The target is the DNA-binding domain of a 6-O-methylguanine DNA methyltransferase from Neisseriaceae. The site addressed by the nanobody (VHH) described here is a largely helical surface bordered by loops, where arginines and histidines lie among aliphatic and aromatic side chains.

Target sequence: MHPKNHHLAYEILSAVSEIPFGKVATYGQIARLIGRDKNARLVGSVLRHAADYGNYPCHRVVNAAGRLVPGWAAQADLLRDEGVELKDETHICLKRYQWDC

Starting nanobody: QVQLVESGGGMVQPGGSLRLSCAASGFTVRNYEMSWVRRAPGKGPEWVSDIADGSGIIWYADSVKGRFTISRDNAKNTLYLQMNSLKPEDTALYYCARDNDYGYGDYDHWGQGTQVTVSS

Co-folded model of the target and the binder:
Amino acid sequence: MHPKNHHLAYEILSAVSEIPFGKVATYGQIARLIGRDKNARLVGSVLRHAADYGNYPCHRVVNAAGRLVPGWAAQADLLRDEGVELKDETHICLKRYQWDC
Amino acid sequence: QVQLVESGGGMVQPGGSLRLSCAASGFTVRNYEMSWVRRAPGKGPEWVSDIADGSGIIWYADSVKGRFTISRDNAKNTLYLQMNSLKPEDTALYYCARDNDYGYGDYDHWGQGTQVTVSS
């Protein structure tokens, strides 16, 4: 049986690749963009394993509060390199940086 | 009340096989990302495998690919780990865990663990 969800993983990662330099998206936003409104958890799961599929700008995805991934120290530096200012050590301001799509 | 109970561990020779079970209660396993994590003596936790909610996408650590198989039985609300071609370095306490943070390693519930010992 072909696991249909490899196609879904690539759909998610394709949407992540569309996030502009210097912008962020939430897990829920990515889920909605691919027509999978209730699959924000799946988006997080795919992003955790994105290296199995290729090189993707996963650092541009944050949670609904603007929180960065716990334990991923490099994420903040990657966002700062794109001109994204952190609100505190673990959050960005979604109002300012969220991708308007 | 959420509970996870692992079983199926034991002592086995190198090259042997074991199947671990994780019986879940208080929630539906299919609705969560479920993980196997192991802790070898004197070491920190090492992620082994994930199975995603609903979709069933599966991931493995490089160290276990081709040897271990994660699965779930939704009718029994149970997660499994089939371990083949076991090596001494697989010796560890094995936990199942429920991931509540979109796959980024924030496990909100753990079992007590089941010991796997691979020794000649």

All structures and outcomes below were predicted by computation, and none was measured in an experiment. Residues are numbered sequentially along each chain rather than by an antibody scheme.

In the starting model, the binder's Glu33 (CDR1), Asp50 (CDR2) and Asp99 (CDR3) formed salt bridges with target Arg48, while its Asp101 and Asp106 paired with target Arg67. Binder Trp59 lay across the target's Ser45, Val46 and His49, with framework Trp47 also against that histidine. Each trial introduced mutations into the running best, initially this design, and was judged against it.

Trial 1 made A52N+D53E in CDR2, and the variant ranked lower. Binder Ala52 had only grazed target Leu42 and Ser45, and Asp53 had been just within reach of target Arg41 and Leu42. The variant could not be placed reliably. Both mutations added bulk near the target helix, so crowding was a possible cause, but neither was tested alone.

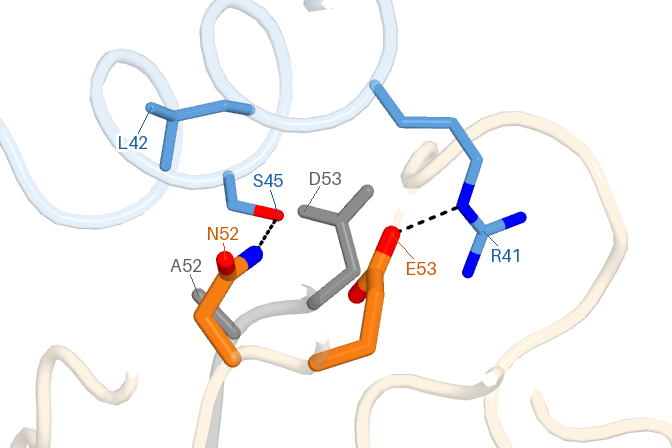
A52N+D53E near target Arg41, Leu42 and Ser45, with old side chains in gray, new ones in orange and target residues in blue. These views use one predicted model apiece and draw its polar contacts as dashes; the description keeps to bonds found in a majority of the models.

Trial 2, Y102N in CDR3, scored about level with the starting design and was not kept. Binder Tyr102 had rested against target Tyr27, Ala40 and Arg41, whereas the asparagine found no lasting partner. Binder Asp101 gained a salt bridge to target Arg41, and Tyr104 a hydrogen bond to target Asn63. These gains may have offset the missing ring and other losses, including binder Asp50's salt bridge to target Arg48.

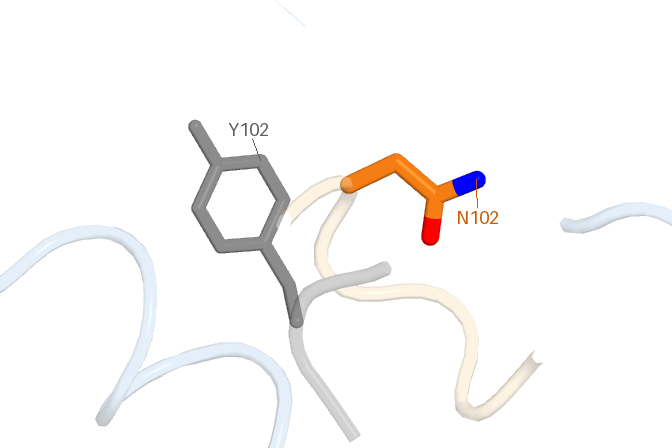
Y102N, with the old binder laid onto the new pose and no target residue near enough to draw.

Trial 3 combined I57R+Y107W and underperformed in silico. In CDR2, Ile57 had leaned on target Asn5, and in CDR3, Tyr107 had hydrogen-bonded to target Arg48. No dependable complex emerged to explain the result. A positive charge near an arginine-rich surface could have been responsible, as could the loss of the tyrosine hydroxyl.

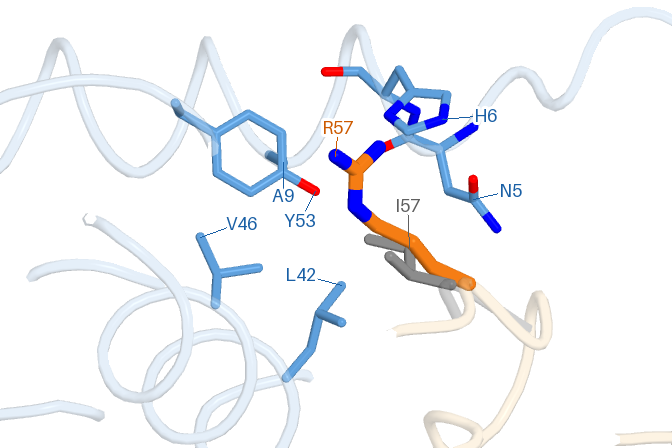
I57R laid onto the earlier design's pose, with target Asn5, His6, Ala9, Leu42, Val46 and Tyr53.

With I58T+N100S in trial 4, the modelled interaction got stronger, and the variant became the running best. Thr58 in CDR2 brushed target His6, where isoleucine had made no steady contact. Ser100 in CDR3 touched target Arg41 as lightly as asparagine had, and binder Ser55 lost its packing against target Leu42. These small changes did not explain the gain.

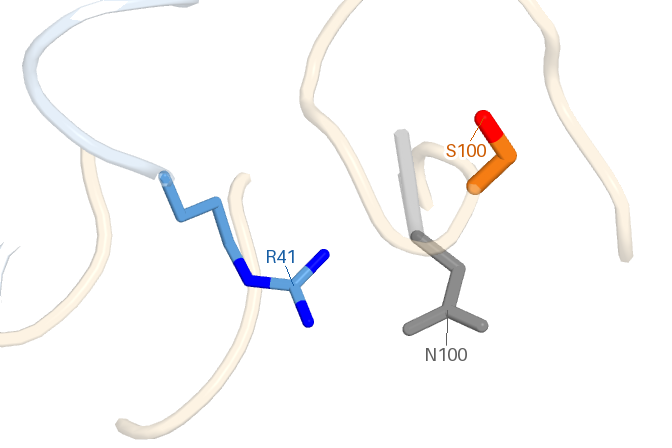
N100S beside target Arg41.

Trial 5, I57T+S100N, scored far below the running best. Binder Ile57 had by then settled against target His6, while Ser100 lay at the edge of target Arg41. The variant had no trustworthy pose. Threonine is smaller and more polar than isoleucine and may have covered the surface poorly, although the reversal at position 100 could also have contributed.

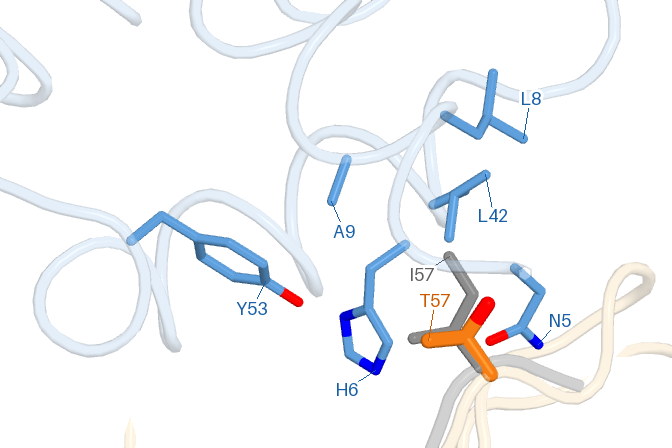
I57T superposed on the earlier pose, among target Asn5, His6, Leu8, Ala9, Leu42 and Tyr53.

Trial 6 introduced I57Q+W59M+G103L and ranked far lower. Besides changing Ile57 next to target His6, it removed the Trp59 ring, which had covered target Ser45, Val46 and His49 and hydrogen-bonded to Tyr53. It also put a side chain on CDR3's Gly103, which had skimmed target Gly44, Ser45 and Arg48. The new arrangement was uncertain, leaving lost packing and added crowding both plausible.

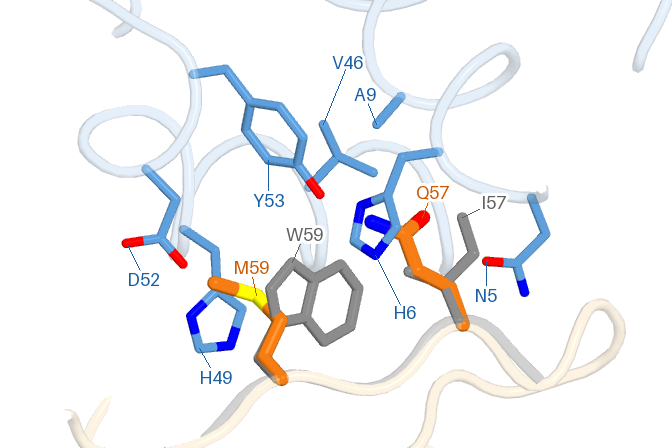
I57Q+W59M laid onto the earlier pose, with target Asn5, His6, Ala9, Val46, His49, Asp52 and Tyr53.

In trial 7, N31D+D106L outperformed the running best in silico, and both mutations were carried forward. In CDR1, position 31 made only glancing contact with target Arg41 before and after. In CDR3, Asp106 had by this stage merely grazed target Pro70, whereas Leu106 sat firmly against it. Binder Ser55 also regained its contact with target Leu42. A nonpolar partner for proline and a negative charge near arginine were both reasonable sources of the gain.

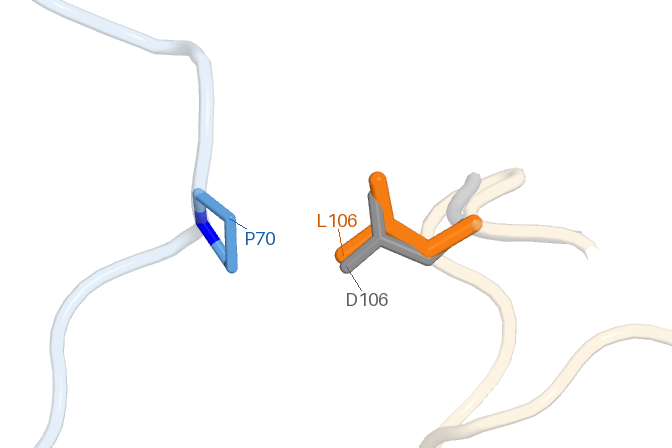
D106L next to target Pro70.

Trial 8 made I57L alone and left the ranking essentially unchanged, so Ile57 stayed. Leucine lay against target Asn5 just as isoleucine had, and binder Glu33 picked up contact with target Ser45. This suggested that the position could accept another aliphatic side chain of the same size, despite different branching.

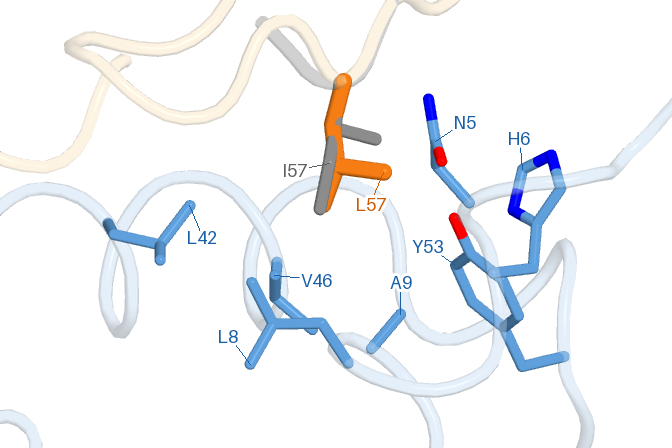
I57L among target Asn5, His6, Leu8, Ala9, Leu42, Val46 and Tyr53.

Trial 9 tested Y104D in CDR3, and the modelled interaction got weaker. Binder Tyr104 had been nestled against target Tyr27 and Val69, but aspartate only just reached target Pro70. Binder Asp101 also switched its salt bridge from target Arg67 to Arg41. Despite the nearby arginines, this patch apparently preferred a nonpolar surface to another negative charge.

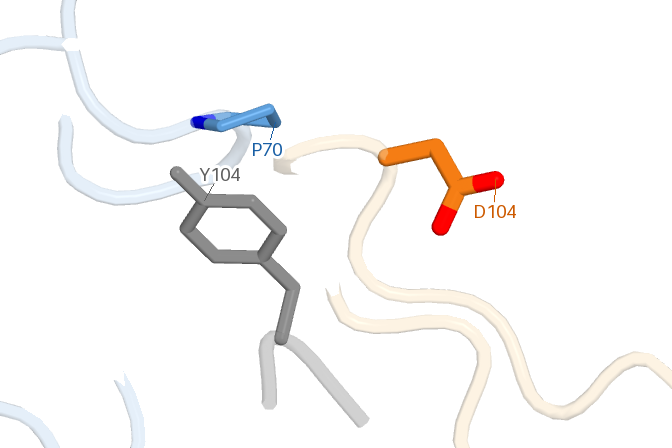
Y104D near target Pro70, with the old binder laid onto the new pose.

Trial 10, T28I+I57T+L106D, underperformed by a wide margin in silico. Thr28 in CDR1 had made no steady contact, while binder Ile57 and Leu106 had met target Asn5 and Pro70, respectively. No credible placement was found for the variant. Making those contacting side chains polar was a likely cause, though the individual effects could not be separated.

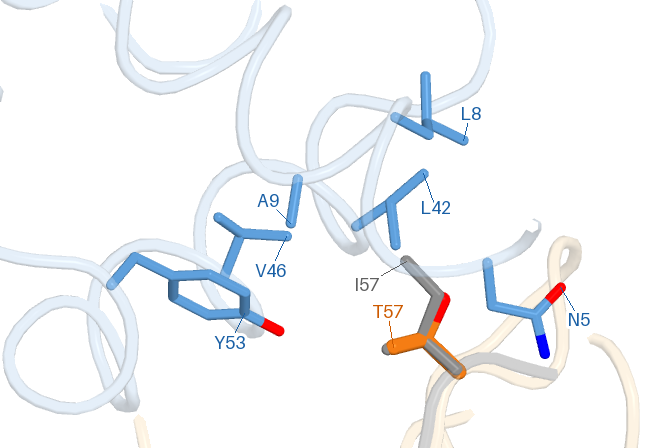
I57T overlaid on the earlier pose, with target Asn5, Leu8, Ala9, Leu42, Val46 and Tyr53.

Trial 11 made S55P in CDR2, which scored above the running best and replaced it. Serine had contacted target Leu42, and proline reached both Leu42 and Leu8. The neighboring binder residues Asp53 and Ile57 also closed in on target Leu42. Here the credit belonged to a single mutation. Proline's nonpolar ring probably suited the leucines, and its restricted backbone may have steadied the loop.

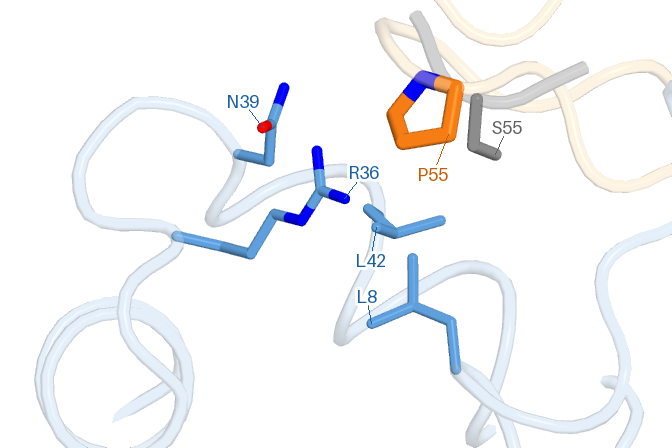
S55P with target Leu8, Arg36, Asn39 and Leu42.

In trial 12, P55S+I57T+L106D made the modelled interaction much weaker. Binder Pro55 and Ile57 had together covered target Leu8 and Leu42, with Ile57 also reaching Ala9, while Leu106 had retained only slight contact with target Pro70. The variant's pose was unresolved. Every variant containing I57T had fallen far behind, which cast suspicion on that mutation without isolating it.

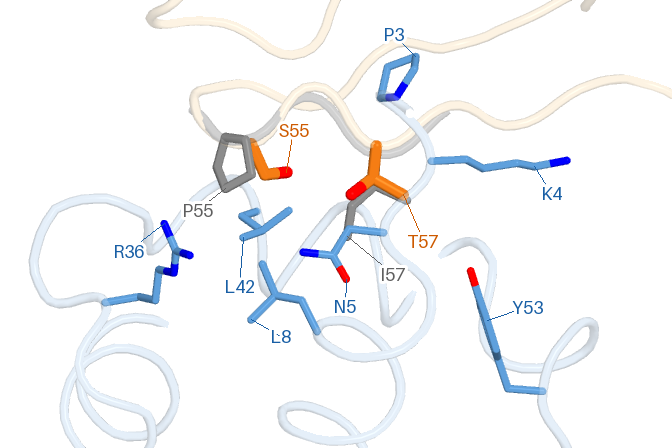
P55S+I57T laid onto the earlier pose, with target Pro3, Lys4, Asn5, Leu8, Arg36, Leu42 and Tyr53.

Trial 13 brought together D53K+P55W+D101E and ranked far below the running best. Binder Asp53 had lain against target Arg41 and Leu42, hydrogen-bonding to the latter's backbone. Pro55 had covered the target leucines, and Asp101 had lightly touched target Arg41. Without a reliable new pose, the causes remained conjecture: lysine may have lost the hydrogen bond and repelled the arginine, and tryptophan may have been too large.

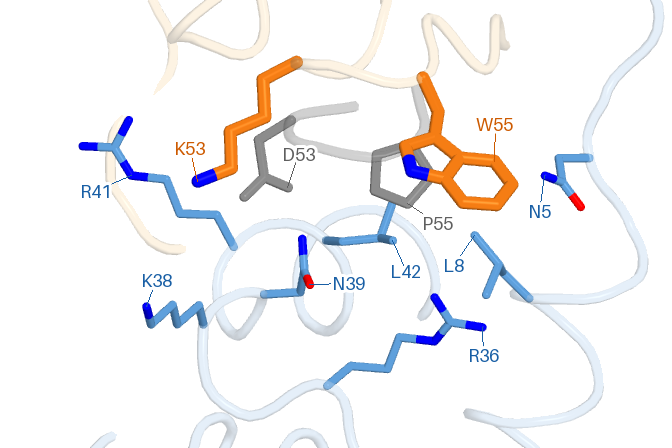
D53K+P55W with target Asn5, Leu8, Arg36, Lys38, Asn39, Arg41 and Leu42.

Trial 14, E33L+P55A+Y104P, performed about as well as the running best in silico and was not adopted. The pose shifted. Binder Glu33 had hydrogen-bonded to target Ser45 and formed a salt bridge with Arg48, and leucine instead lay against both. At binder position 104, tyrosine's contacts with target Val69 and Pro70 gave way to proline's with Arg48 and Val69. Meanwhile, Ala55 scarcely reached target Leu8, Ile57 came away from target Leu8 and Leu42, and Tyr102 left target Tyr27. Gains and losses may have cancelled.

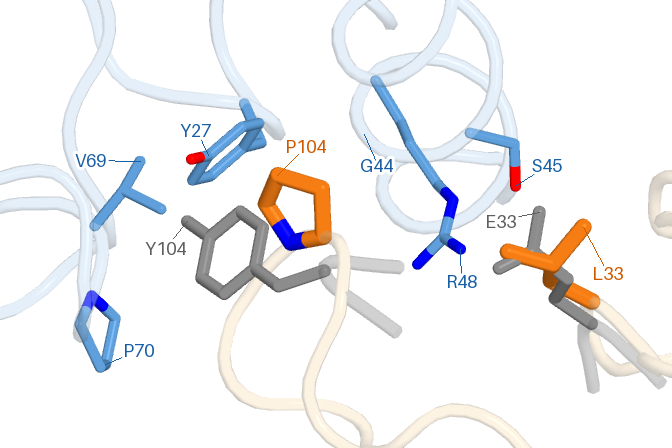
E33L+Y104P with target Tyr27, Gly44, Ser45, Arg48, Val69 and Pro70.

Trial 15, E33L+Y102E+Y104P, ranked higher and became the running best. Binder Leu33 again replaced the salt bridge to target Arg48 with packing. Pro104 gave up tyrosine's contact with target Pro70 but fitted against Tyr27, Gly44, Arg48 and Val69. Glu102 kept the contact with target Tyr27 and added Ala40, and binder Ser100 gained a backbone hydrogen bond to target Arg41. Arginine's aliphatic stem can accept nonpolar partners, which may explain why leucine and proline were accommodated. This variant differed from that of trial 14 in both keeping Pro55 and adding Glu102, so no single mutation could claim the improvement.

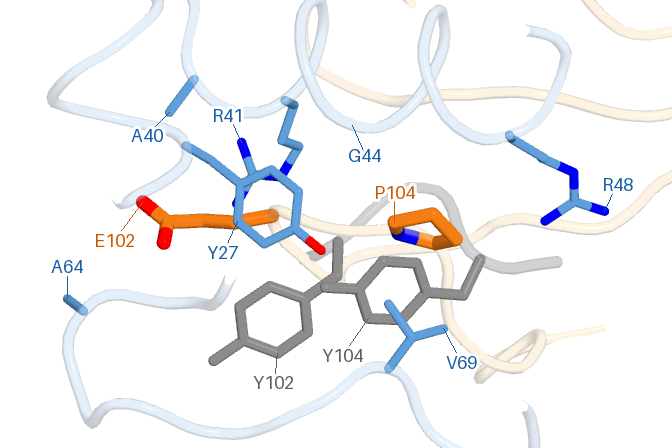
Y102E+Y104P with target Tyr27, Ala40, Arg41, Gly44, Arg48, Ala64 and Val69.

Trial 16 made G54A in CDR2 and scored below the running best. Glycine had hardly touched target Asn39. Alanine pressed against target Leu42, but binder Pro55 lost its hold on both Leu8 and Leu42. The added methyl group seemed to displace a more useful neighbor, perhaps by altering the loop's turn.

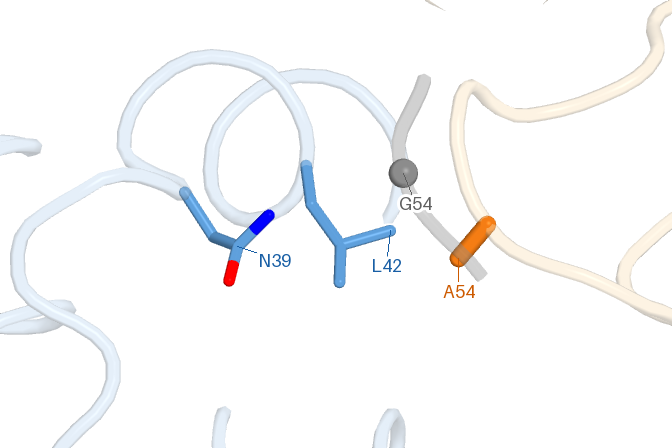
G54A beside target Asn39 and Leu42.

With W59N+G103W in trial 17, the modelled interaction became far weaker. Binder Trp59 had still spanned target Ser45, Val46 and His49 and hydrogen-bonded to Tyr53, while Gly103 had passed close to target Tyr27 and Gly44. The variant could not be positioned with confidence. As in trial 6, the loss of a broad ring, the enlargement of a glycine or both could have been responsible.

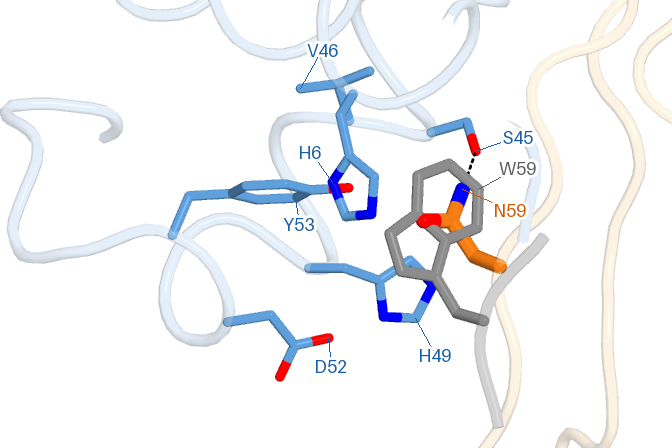
W59N superposed on the earlier pose, with target His6, Ser45, Val46, His49, Asp52 and Tyr53.

The best design overall came from trial 15 and carried N31D+E33L+S55P+I58T+N100S+Y102E+Y104P+D106L. It ranked far higher than the starting nanobody, and its interface was predicted with confidence.

Final nanobody: QVQLVESGGGMVQPGGSLRLSCAASGFTVRDYLMSWVRRAPGKGPEWVSDIADGPGITWYADSVKGRFTISRDNAKNTLYLQMNSLKPEDTALYYCARDSDEGPGLYDHWGQGTQVTVSS

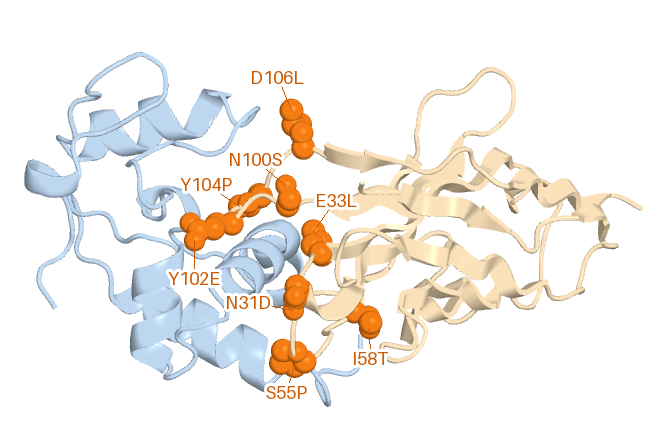
The whole final complex, with the target in pale blue, the binder in pale orange and side chains that differ from the start as orange spheres.

Against this target, the predictions favor a binder whose CDR2 offers a nonpolar surface to target Leu8 and Leu42, with proline at position 55 and an aliphatic residue such as isoleucine at 57. They favor keeping binder Trp59 across target Ser45, Val46 and His49, hydrogen-bonded to Tyr53. Acidic binder residues in the final model meet the target's arginines: Asp50 and Asp99 pair with Arg48, and Asp101 with Arg67. Target Arg41 receives packing from binder Tyr32 and Asp53 and backbone hydrogen bonds from Asp31 and Ser100. Binder position 104 appears to need a ring, proline or tyrosine, against target Val69, while positions 33 and 102 accept more varied chemistry.

The predictions disfavor aspartate at binder position 104 and even a methyl group added to Gly54. Less certainly, because these mutations came only in combination, they argue against polar or charged residues at 57, replacing Trp59 or Asp53, and putting bulk on Gly103.